The target is a bacterial stress-response A/B barrel domain-containing protein.

Target sequence: MIVQFMRFAFREDSTEEQKTRALALIRRTAAVESVAFSTVGRLLGDPAEGYTHGYSFGLADLGAFERYMYDPVHLAGDPEILPHYAKLHVGLAVSDDPDPELAAKITAVYQGKLAEYPEWERLMAAIPEVRFG

Starting binder sequence: SEDAERARRELVEIGRKARARGSSPRGLLLYIFFFFLFQGGRSLETDLEIQRAAMRAYTDDPEVIRAAEAEFLEHERERRRSQ

Every structure and outcome here is a computer prediction, judged where the two proteins meet, and none is a measurement.

We begin with F34W, in the binder's second helix, where the phenylalanine rests against target residues I106, T107, Y110 and F132. The mutation is predicted to be advantageous, and we keep it. The tryptophan holds on to Y110 and F132 and trades the other two for the target's V90. It may simply sit better in this hydrophobic patch.

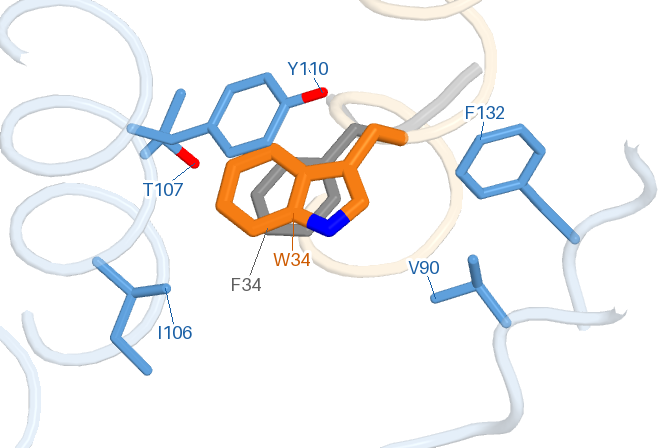
F34W beside target V90, I106, T107, Y110 and F132, with the old side chain gray, the new one orange and target residues blue. Throughout, dashed lines are the polar contacts of just the one model drawn; the text counts only contacts that most of the models share.

One turn along the helix, we try L37M. This leucine touches the target's L92 and F132. The prediction is that methionine is advantageous, so it joins W34 in the best design so far. It keeps both contacts and adds target V90 and G133, probably because a flexible, unbranched chain can follow more of the surface.

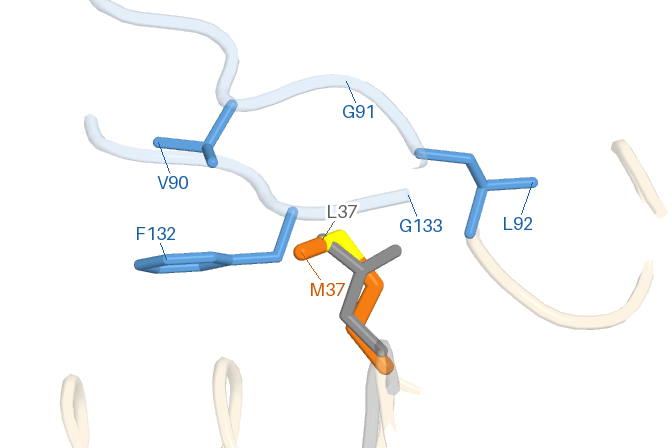
L37M with target V90, G91, L92, F132 and G133.

Now take H75F, in the binder's fourth helix. The histidine lies against target R131 and F132 and hydrogen-bonds to the F132 backbone. This mutation is predicted to be damaging, and H75 stays. Phenylalanine touches only F132, and its ring cannot make that hydrogen bond, which likely accounts for the loss.

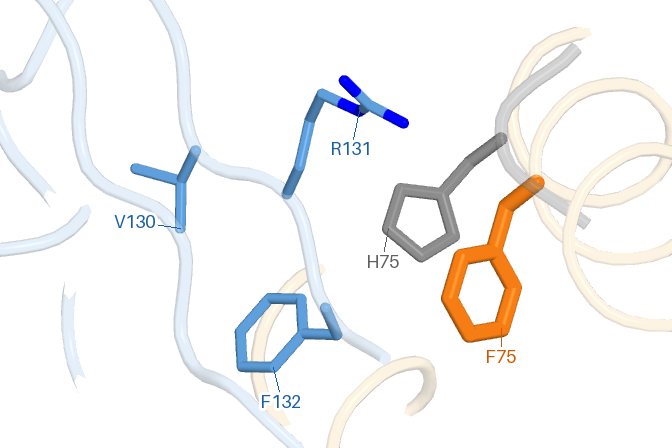
H75F with target V130, R131 and F132.

In the same helix, R79N replaces an arginine that leans on the target's last two residues, F132 and G133. The change comes out as damaging in the prediction. Yet asparagine forms hydrogen bonds to target R131 and the F132 backbone. Perhaps they cannot make up for arginine's packing, or for its positive charge near the target's C-terminus.

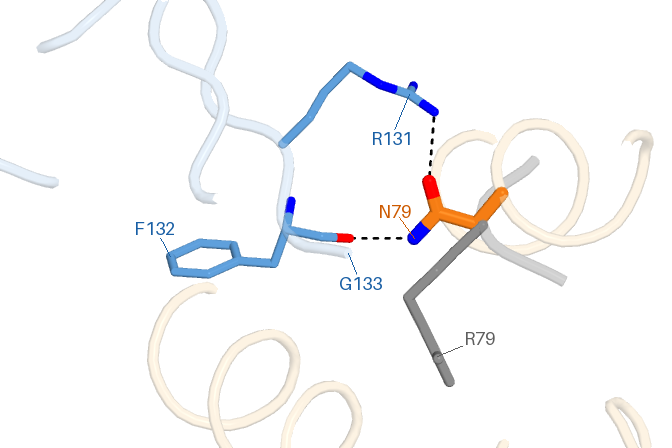
R79N with target R131, F132 and G133.

R79L starts from that same arginine, still against target F132 and G133. Leucine is predicted to be severely damaging, so R79 remains. Only the G133 contact survives. Both replacements remove the charge, and leucine may fare worse because it offers no hydrogen bonds in return.

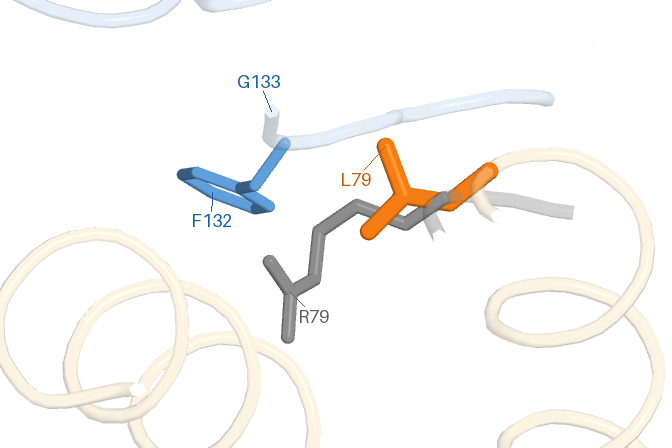
R79L with target F132 and G133.

Back in the second helix, M37Y changes the methionine that spans target V90, L92, F132 and G133. Here the predicted effect is strongly damaging. Tyrosine keeps the last two and hydrogen-bonds to the target's G91 backbone, but loses V90 and L92. Its rigid ring probably cannot settle where methionine does.

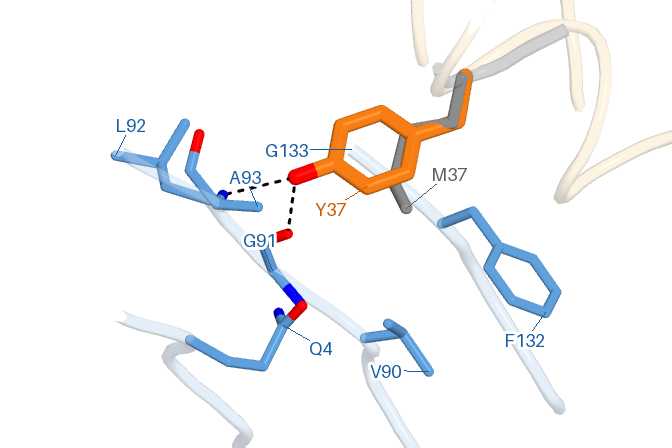
M37Y with target Q4, V90 to A93, F132 and G133.

What about M37A, which trims the side chain touching those same four target residues? It is predicted to be damaging, though less so than tyrosine, and we stay with M37. Alanine reaches only the target's F132. Leaving this space underfilled seems to cost less than filling it with the wrong shape.

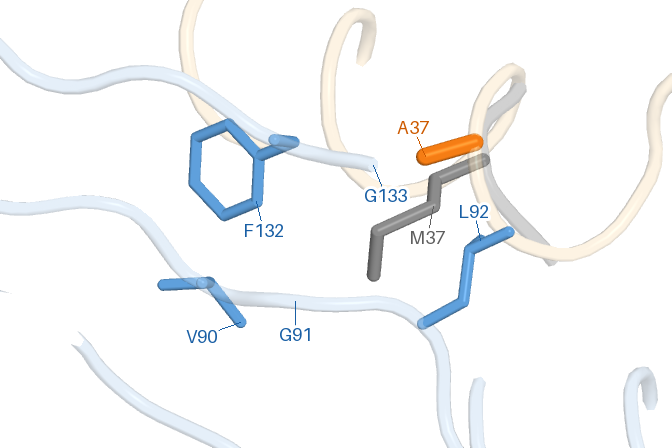
M37A with target V90, G91, L92, F132 and G133.

Near the start of the second helix, we try R26M. The arginine touches target A125 and hydrogen-bonds to the backbone of A125, I127 and P128. The mutation is predicted to be highly damaging, and we drop it. Methionine retains just the packing against A125. A plausible reason is that backbone carbonyls at the end of a target helix favor a positively charged neighbor.

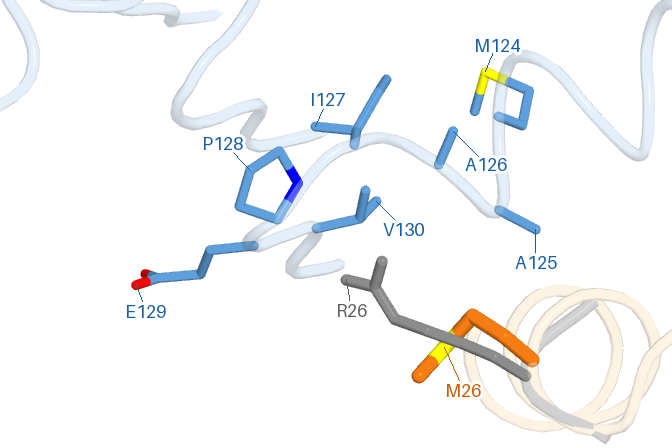
R26M with the target stretch from M124 to V130.

The next design carries L28A, also in the second helix, where the leucine only grazes target E121. Alanine is predicted to be advantageous, and the best design so far now has A28, W34 and M37. The alanine has no stable contact with the target, but other contacts shift. Binder L30 gains target L114 and A125, while binder R21 gains target A115 and loses its salt bridge to E121. The smaller side chain may let the binder settle differently.

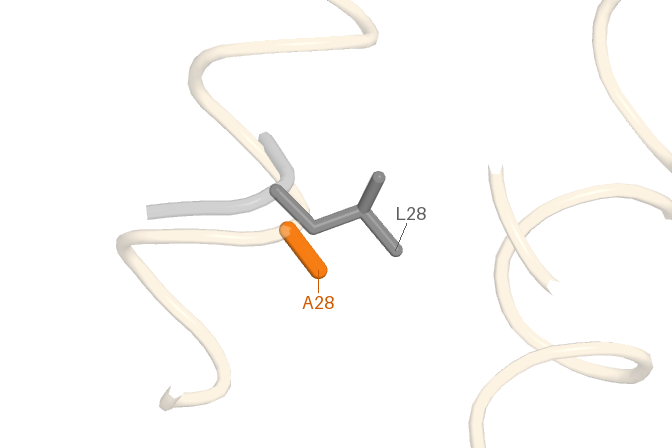
L28A, with no target residue near enough to be drawn.

We return to binder position 34 with W34L. By now the tryptophan touches target Y110, L114, W120, M124 and F132. Leucine is predicted to be tolerated, with essentially no change, so W34 stays. The leucine meets target Y110, Q111, L114 and F132, which suggests that hydrophobic fit matters more here than sheer size.

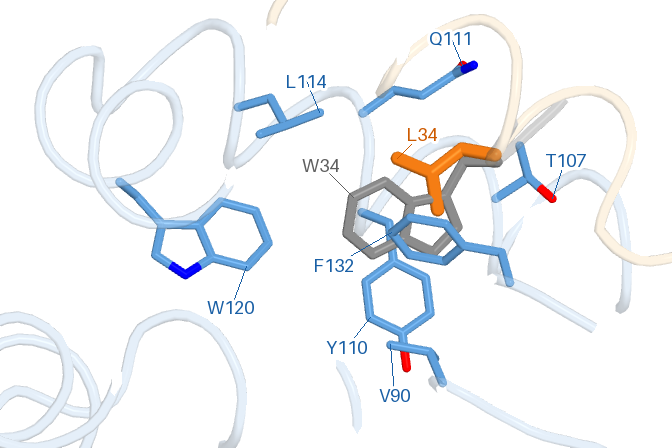
W34L with target V90, T107, Y110, Q111, L114, W120 and F132.

Consider R26K, at a point where the arginine hydrogen-bonds to the backbone of target A125 and I127. The swap is tolerated, leaving the prediction about level, and we retain R26. Lysine rests against A125 without either hydrogen bond. Methionine did the same and fared far worse, so positive charge looks like the important property.

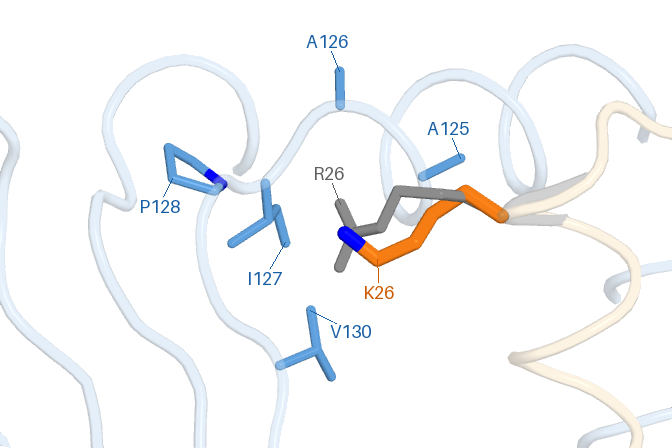
R26K with target A125, A126, I127, P128 and V130.

F33D alters a second-helix phenylalanine whose one partner is the target's F132. A heavily damaging effect is predicted, and F33 stays. Aspartate still touches F132, but binder H75 loses its hydrogen bond to that residue's backbone. Placing a carboxylate against an aromatic ring probably means shedding water with little in return.

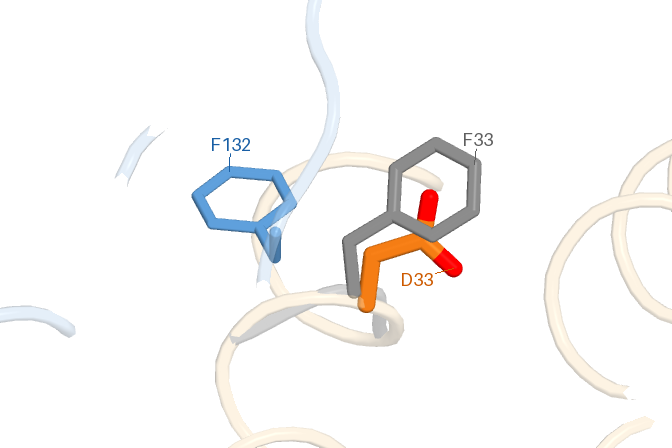
F33D with target F132.

Over in the binder's first helix, I14F replaces an isoleucine that just brushes target Q111. The mutation is predicted to be damaging and is set aside. Phenylalanine makes fuller contact with Q111, while binder L30 loses target L114 and A125 and gains V130. The ring may nudge the binder out of position, though its own contact does not explain the result.

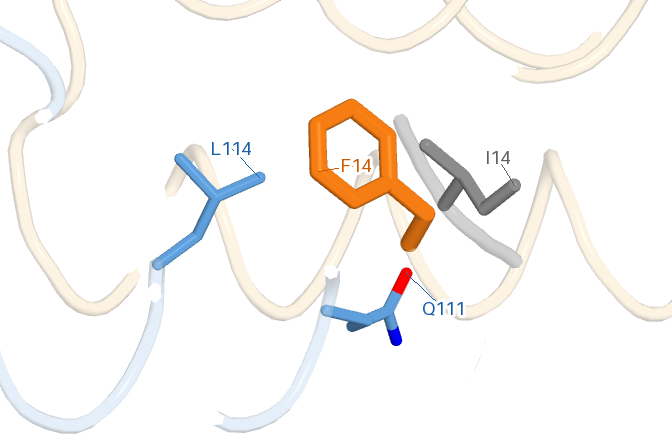
I14F with target Q111 and L114.

With R26Y, we again replace the arginine bonded to the backbone of target A125 and I127. Tyrosine is predicted to be very damaging, so arginine remains. The new residue touches A125 and hydrogen-bonds to the target's V130 backbone. That bond apparently cannot stand in for a positive charge, consistent with methionine and lysine.

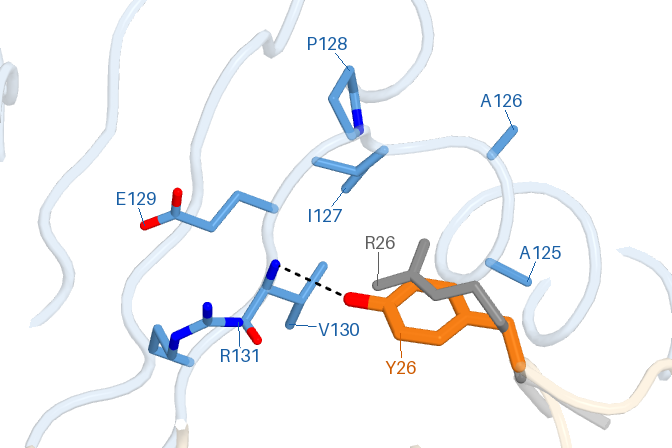
R26Y with the target stretch from A125 to R131.

In the first helix, R21M changes an arginine that lies against target A115. The predicted result is severely damaging, and we keep R21. Methionine touches A115 too, and binder L30 loses target L114, which hardly explains so large an effect. Longer-range attraction between the arginine and the target's E121 may be what is missing.

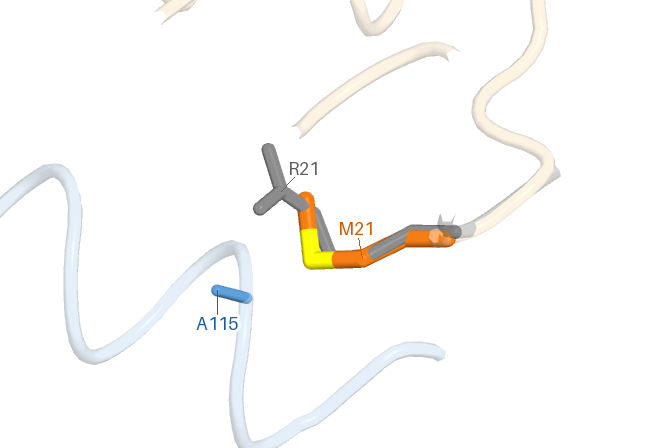
R21M with target A115.

In the loop after that helix, S23H replaces a serine that hydrogen-bonds to target E121. Histidine is predicted to be strongly damaging and is not kept. It presses against E121 without the bond, and although binder S24 gains a hydrogen bond to E121, binder Y31 loses one. The larger side chain likely disturbs this polar network.

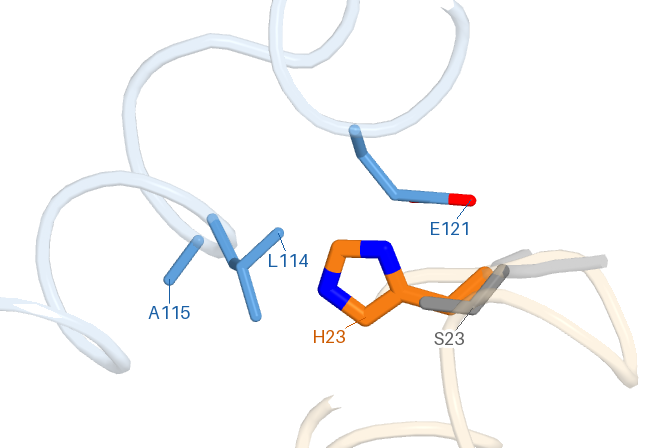
S23H with target L114, A115 and E121.

The best design overall combines L28A, F34W and L37M. It is predicted to be far better than the start, and its interface is modelled with confidence.

Final binder sequence: SEDAERARRELVEIGRKARARGSSPRGALLYIFWFFMFQGGRSLETDLEIQRAAMRAYTDDPEVIRAAEAEFLEHERERRRSQ

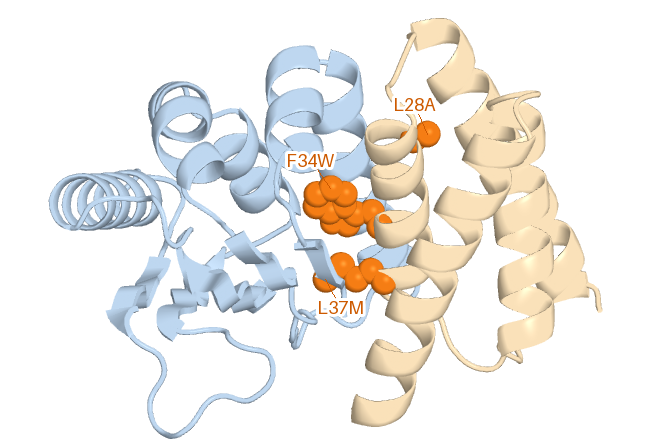
The final complex, with the target pale blue, the binder pale orange and the side chains from L28A, F34W and L37M as orange spheres.

So what does this target want? The predictions favor a hydrophobic face along the binder's second helix, with L30, F33, W34 and M37 gathered around target F132, flanked by binder Y31 and F38. Binder position 34 takes tryptophan or leucine, and position 37 does best with flexible methionine. At position 28, off the contact face, alanine is preferred to leucine.

Around that core, the predictions favor polar binder residues: a positive charge at 26 facing the target backbone near A125, a small hydrogen-bonding residue at 23 for target E121, and histidine at 75 for the target's F132 backbone. Arginine is preferred at binder positions 21 and 79, even though R79 has no steady contact in the final model.

On the binder, the things to avoid are uncharged replacements for those three arginines, an acid at 33, extra bulk at 14 or 23, a nonpolar ring at 75, and either a bulky ring or a tiny side chain at 37.